Mutations in a minibinder against a Pseudomonas peptidase M12B domain-containing protein

The site on this Pseudomonas peptidase M12B domain-containing protein posed a problem of mixed chemistry: aromatic and aliphatic side chains lay among basic and acidic ones, across a helical surface and a neighboring strand. A binder had to cover the nonpolar groups while accommodating the charges around them. All structures and binding changes described here were computed, and none was measured in the laboratory.

Target: MFIYLFCHDDLDEGYRRIIYRDYLKDLMFELEQVFQREIIVELHYAIPGLTDLSYKTELGEERRSLDAFASRGAAFAQENDLSYRHNYRYGLITRDGISSSMHGLALVGRSFFLASVQGYQHIAHELGHTFNASHEYAEVTLGVPPKQTCMYEVNNPLYAKDYRFSDANRSRMAEFLASVE

Starting binder: MPEDELHPDRPGVSLAERASVLIRQLARVARDDPELFEEYRRRIRAARSYREADRLFDEAVDEALSRQ

Co-folded model of the target and the binder:
Amino acid sequence: MFIYLFCHDDLDEGYRRIIYRDYLKDLMFELEQVFQREIIVELHYAIPGLTDLSYKTELGEERRSLDAFASRGAAFAQENDLSYRHNYRYGLITRDGISSSMHGLALVGRSFFLASVQGYQHIAHELGHTFNASHEYAEVTLGVPPKQTCMYEVNNPLYAKDYRFSDANRSRMAEFLASVE
Amino acid sequence: MPEDELHPDRPGVSLAERASVLIRQLARVARDDPELFEEYRRRIRAARSYREADRLFDEAVDEALSRQ
């Protein structure tokens, strides 16, 4: 499985290593467990016409930014002989939310998503949506402290964060990928 | 930077499994620097704890990115 992440130009240089360390390292282990295959993640930076996309919108217009990224990302994929296949995903990783109410956007079965760095789980959350993970099946796992799984919709400050999908969401994601392969 | 704390729990993941995933990702990050990759691959495989393996990965990524 291939995951291409485009770091928006509004992320400072320090985010290149921070994204690997704090956003991806543990997520990659979880995704290998969910999909039972190697996960390959590539970070890309400073791509004119793609990483400079004006992504911020008024409330209710956020789909416009996803569509714009999908158009620019599709062009990049074509130029580099990359696939839109069911096992490829493309994310634009932003400093800020798309709007005052939205830190990410993804559609089930679509290859392109947006996610901000304002929450550790935002990349995992939107990626999960592309594989049919759902807020309805989000869980809190037992621990000290208790931990929110990736598909939790509302950040609860009493819970820690983890790069774990609930067992129900793991099954949904694996079944979705199997159904389209 | 998010204010929330990360508390990763890794039951059922061996040190060897974690090292393998880290090395695979490092091969992508350091694809243009085979000497850097080979040095850190050896050290990550020899790591005696999750903390040591993770620290070596973070160090290797920092070094690879500084050469870009």

The 68-residue binder met the site mainly through helices 1 and 3. Each trial was compared with the parent, meaning the best design up to that point. Mutations always refer to the binder.

Trial 1. Q25L changed a helix 1 residue that touched target Y20, M28 and V41 and hydrogen-bonded to the V41 backbone. L65F changed a helix 3 residue lying against target R16 and R17. The variant was predicted to bind more tightly and became the parent. In a shifted pose, L25 contacted target Y20, L24, K25 and M28, while F65 added target E13 and Y20. Greater nonpolar coverage around Y20 probably outweighed the lost hydrogen bond, though neither mutation was tested alone.

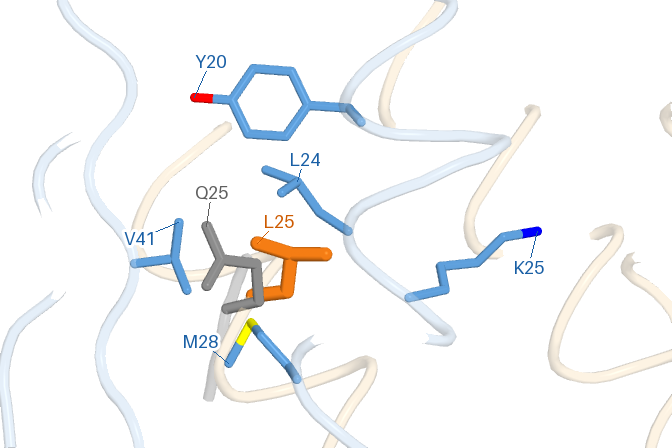
Q25L with target Y20, L24, K25, M28 and V41, showing the old side chain in gray, the new one in orange and target residues in blue. The close-ups each come from a single predicted structure, whose polar contacts are dashed; the text goes by what most predictions agree on, which may be fewer bonds.

Trial 2. R28E reversed a helix 1 charge that paired with target E42, and D54L replaced a helix 3 residue that grazed target K25. A large predicted loss followed, and the parent was kept. No reliable binding arrangement emerged. Repulsion between the new glutamate and target E42 was a plausible cause, as was the loss of an acid near K25.

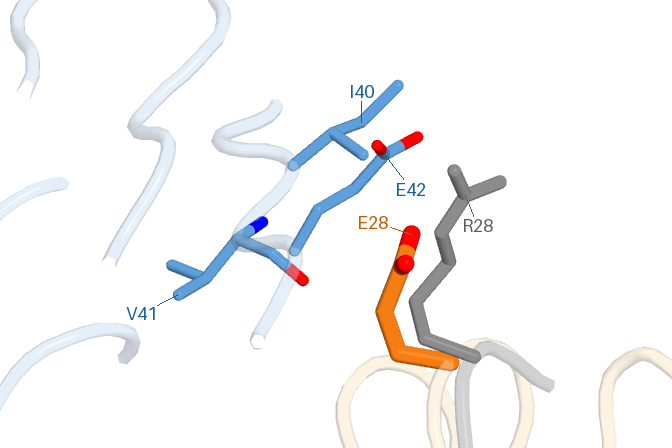
R28E, laid onto the parent's pose, with target I40, V41 and E42.

Trial 3. L6M and R10W both fell in the binder's opening loop. L6 had no lasting target contact, whereas R10 formed a salt bridge with target D26 and a hydrogen bond to the Y163 backbone. Predicted binding was essentially unchanged, so the parent stayed. M6 remained unengaged, but W10 lay against target D26, F29 and E30 and hydrogen-bonded to E30, apparently exchanging one set of interactions for another of similar value.

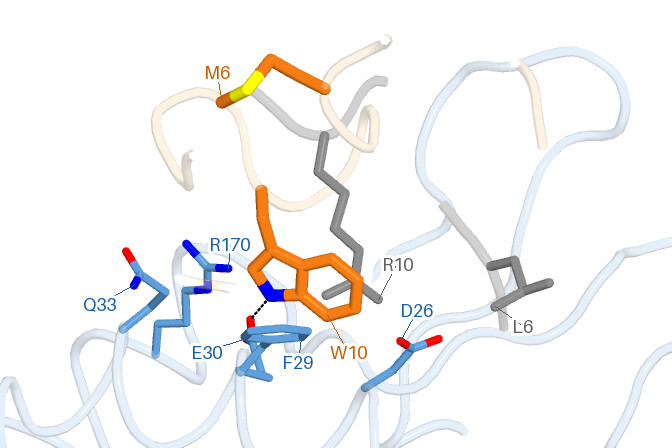
R10W and L6M with target D26, F29, E30, Q33 and R170, the old binder laid onto the new pose.

Trial 4. E5D shortened a loop residue with no stable target contact. D58S replaced a helix 3 aspartate that touched target R21 and paired with K25. The variant scored below the parent and was dropped. D5 made no lasting contact, and S58 still reached R21 but could not form the salt bridge, which was the likelier source of the loss.

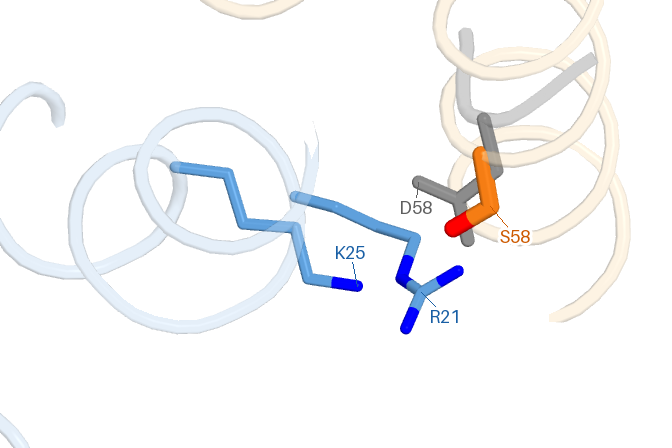
D58S with target R21 and K25.

Trial 5. H7D altered a loop residue that was not engaged with the target, and L22E altered a helix 1 residue resting on target K25. Together they were predicted to weaken binding and were not retained. D7 stayed unengaged, and E22 touched K25 without forming a salt bridge. Leucine may have suited the hydrocarbon stem of that lysine better.

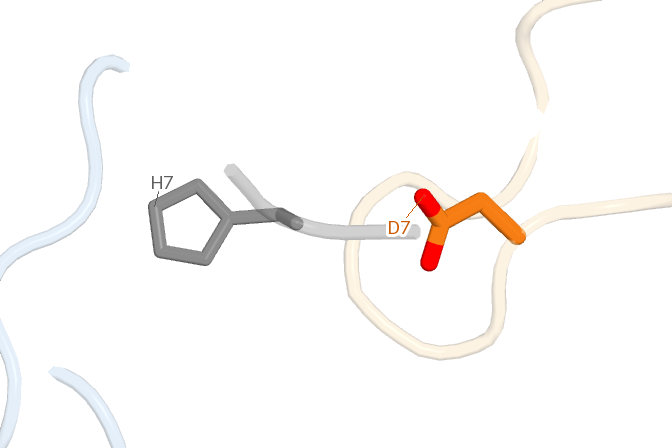
H7D, with the old binder laid onto the new pose and no target residue close enough to draw.

Trial 6. R10Y replaced the loop arginine bound to target D26 and Y163, and F57I replaced a helix 3 ring lying against target K25. The pair was predicted to impair binding, leaving the parent in place. Y10 reached target F29, Q33 and R170 and hydrogen-bonded to E30, but I57 only brushed K25. Since a different aromatic residue had been tolerated at position 10, suspicion fell more on the lost ring at 57.

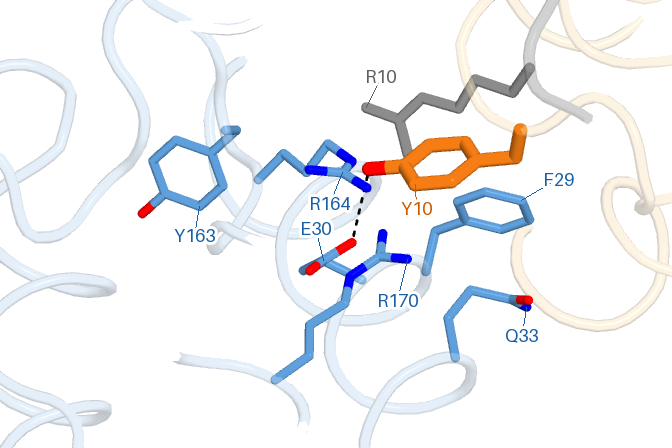
R10Y with target F29, E30, Q33, Y163, R164 and R170, the old binder laid onto the new pose.

Trial 7. E17W and L25F enlarged two helix 1 residues. E17 had skimmed target F29 and Q33, and L25 had contacted target Y20, L24, K25 and M28. This variant was predicted to bind more weakly and was set aside. W17 covered target F29, E32 and Q33, while F25 exchanged K25 for V41. Binder R18 also lost its hydrogen bond to the target K25 backbone, suggesting that the added bulk disturbed the helix's seating.

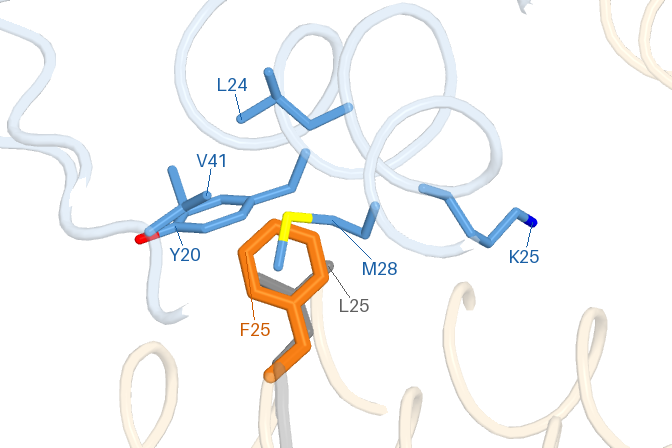
L25F with target Y20, L24, K25, M28 and V41.

Trial 8. A19V in helix 1 and F37L in helix 2 changed residues with no persistent target contact. The variant scored about level with the parent, which was retained. Neither new side chain engaged the target, consistent with both positions lying outside the interface.

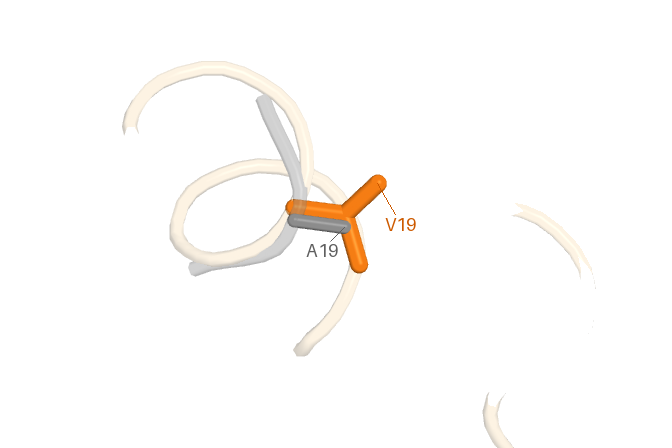
A19V, with no target residue near enough to be shown.

Trial 9. R28M and D58A removed the charges that paired with target E42 and K25, respectively, and D58 had also touched target R21. The variant scored far below the parent and was discarded. The prediction did not settle on a dependable pose. Removing salt bridge partners from both helices at once may have been too costly, although their separate effects were unresolved.

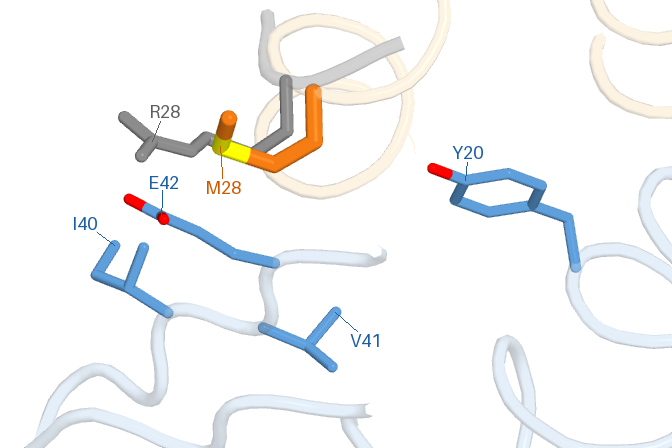
R28M with target Y20, I40, V41 and E42.

Trial 10. V29D put an acid where helix 1 touched target Y20. F65L restored leucine in place of the ring contacting target E13, R16, R17 and Y20. The predicted loss was large, and the parent stood. The pose moved, with D29 hydrogen-bonding to Y20 and L65 keeping only R16 and R17. Both mutations reduced nonpolar coverage of Y20, for which one hydrogen bond seemed poor compensation.

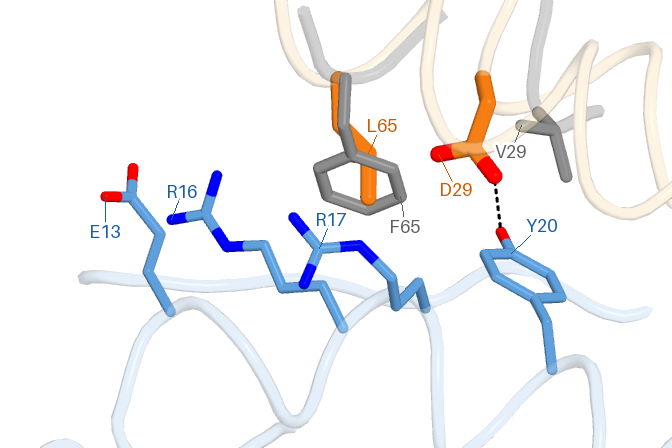
F65L and V29D with target E13, R16, R17 and Y20.

Trial 11. V21T alone changed a helix 1 residue lying against target M28 and F29. It was predicted to strengthen binding and was carried forward. T21 kept both contacts and added a hydrogen bond to target E32, while binder F57 gained contact with target Y20. Threonine has nearly the shape of valine, so it probably preserved the packing while offering a hydroxyl to the nearby acid.

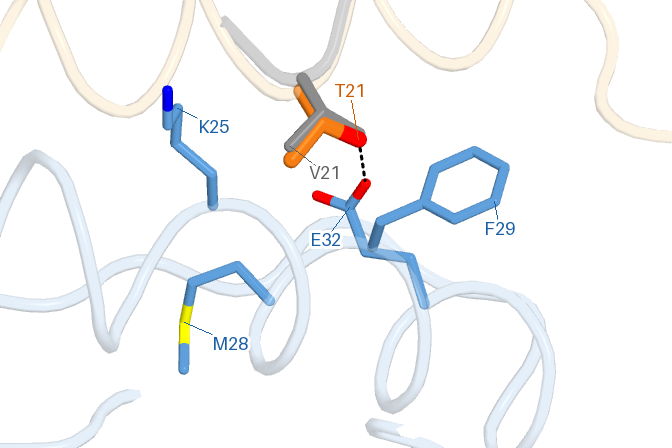
V21T with target K25, M28, F29 and E32.

Trial 12. P2A changed a loop residue lacking steady contacts. R28Y replaced the helix 1 arginine that touched target I40 and paired with E42. No appreciable change in binding was predicted, and the parent was kept. A2 reached target D22 and Y120, while Y28 lay against target E42 and L43 and hydrogen-bonded to the L43 backbone. The salt bridge thus appeared replaceable when other contacts were supplied, though A2 may have helped.

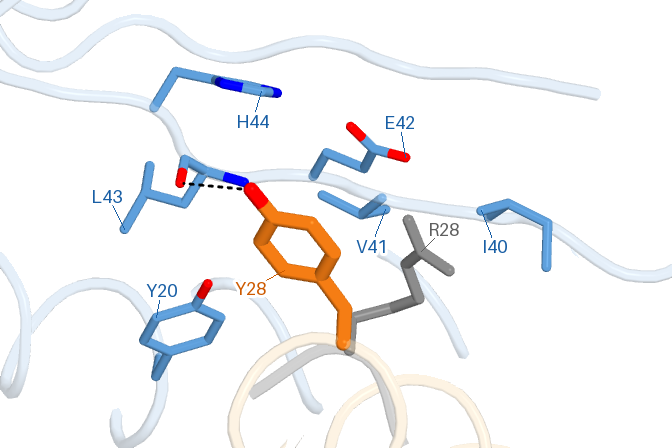
R28Y with target Y20, I40, V41, E42, L43 and H44.

Trial 13. R10F changed the loop arginine, which now only grazed target D26, D162 and Y163. D62T replaced a helix 3 aspartate paired with target R17 and R21. The variant was predicted to bind far more weakly and was rejected. Its position on the target was uncertain. Loss of the acid between two arginines seemed the likelier cause, given the marginal contacts of R10.

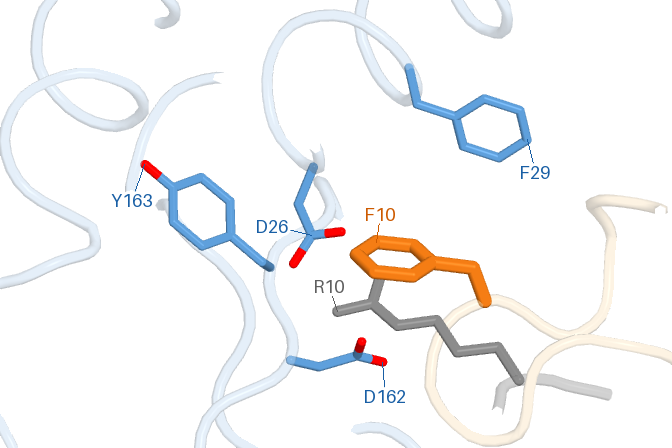
R10F, laid onto the parent's pose, with target D26, F29, D162 and Y163.

Trial 14. E3K reversed a loop charge with no stable target partner, and F57Q replaced the helix 3 ring touching target Y20 and K25. These mutations were predicted to impair binding severely and were not kept. No well-defined complex resulted. As with isoleucine in trial 6, the loss suggested that position 57 benefited from a broad aromatic face, although both trials included a second mutation.

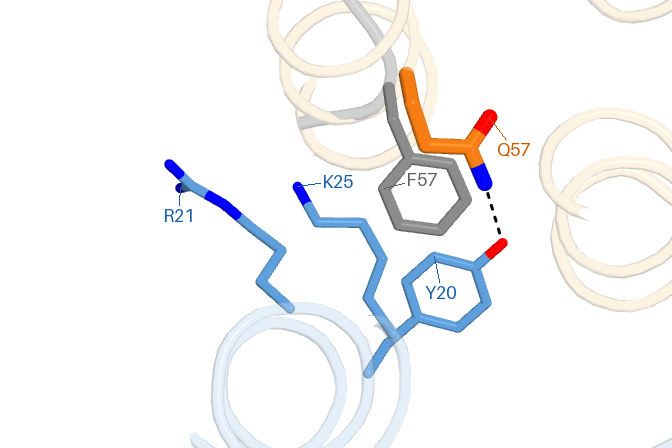
F57Q with target Y20, R21 and K25.

Trial 15. V61E alone changed a helix 3 residue nestled against target R17, Y20 and R21. It scored far below the parent, which remained in place. The binder shifted, and E61 hydrogen-bonded to the target R21 backbone but formed no salt bridge with either arginine. Despite the nearby positive charges, this spot apparently called for a compact nonpolar group against the tyrosine ring and arginine stems.

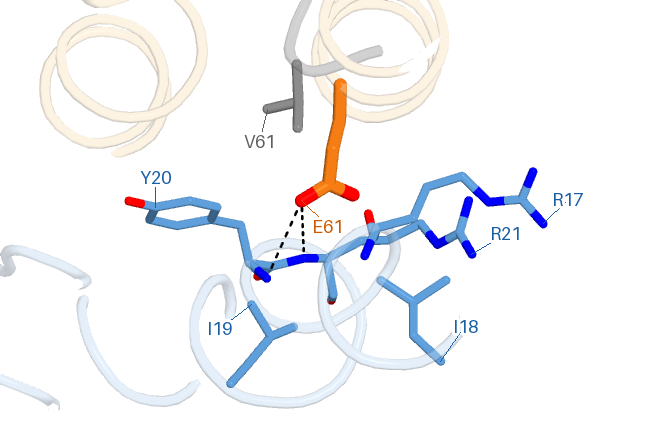
V61E with target R17, I18, I19, Y20 and R21.

Trial 16. V13S changed a helix 1 residue touching target F29, and S66E changed a helix 3 residue with no lasting target contact. The result was a predicted gain, and both were adopted. S13 had no steady partner, and E66 only brushed target R17. Attraction to that basic region was possible, but the contacts did not explain the gain.

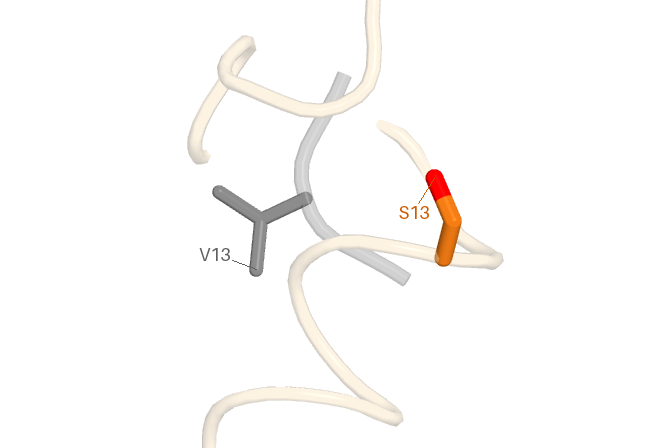
V13S, with the old binder laid onto the new pose and no target residue within drawing distance.

The best design overall came from trial 16 and carried V13S, V21T, Q25L, L65F and S66E. It was predicted to bind far more tightly than the starting binder, with a confidently modelled interface.

Final binder: MPEDELHPDRPGSSLAERASTLIRLLARVARDDPELFEEYRRRIRAARSYREADRLFDEAVDEAFERQ

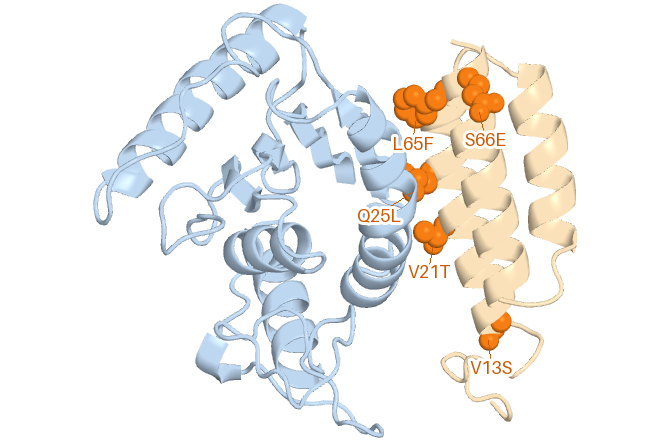
The final complex, with the target in pale blue, the binder in pale orange and side chains that differ from the start as orange spheres.

For this target, the predictions favored a nonpolar center around target Y20, built from leucine at binder position 25, valine at 29 and 61, and phenylalanine at 57 and 65, with leucine at 22 against target K25. Around it they favored matched polar groups: threonine at 21 for target E32, and aspartates at 58 and 62 for target K25, R17 and R21. Binder R18 and R24, never varied, paired with target D26 and with E32 and E38, respectively. Position 28 accepted arginine or tyrosine beside the target strand. The predictions disfavored acids at 22, 28, 29 and 61, loss of the aspartates or rings on helix 3, and combined extra bulk at 17 and 25. Of these preferences, only threonine at 21 and the avoidance of glutamate at 61 rested on single mutations.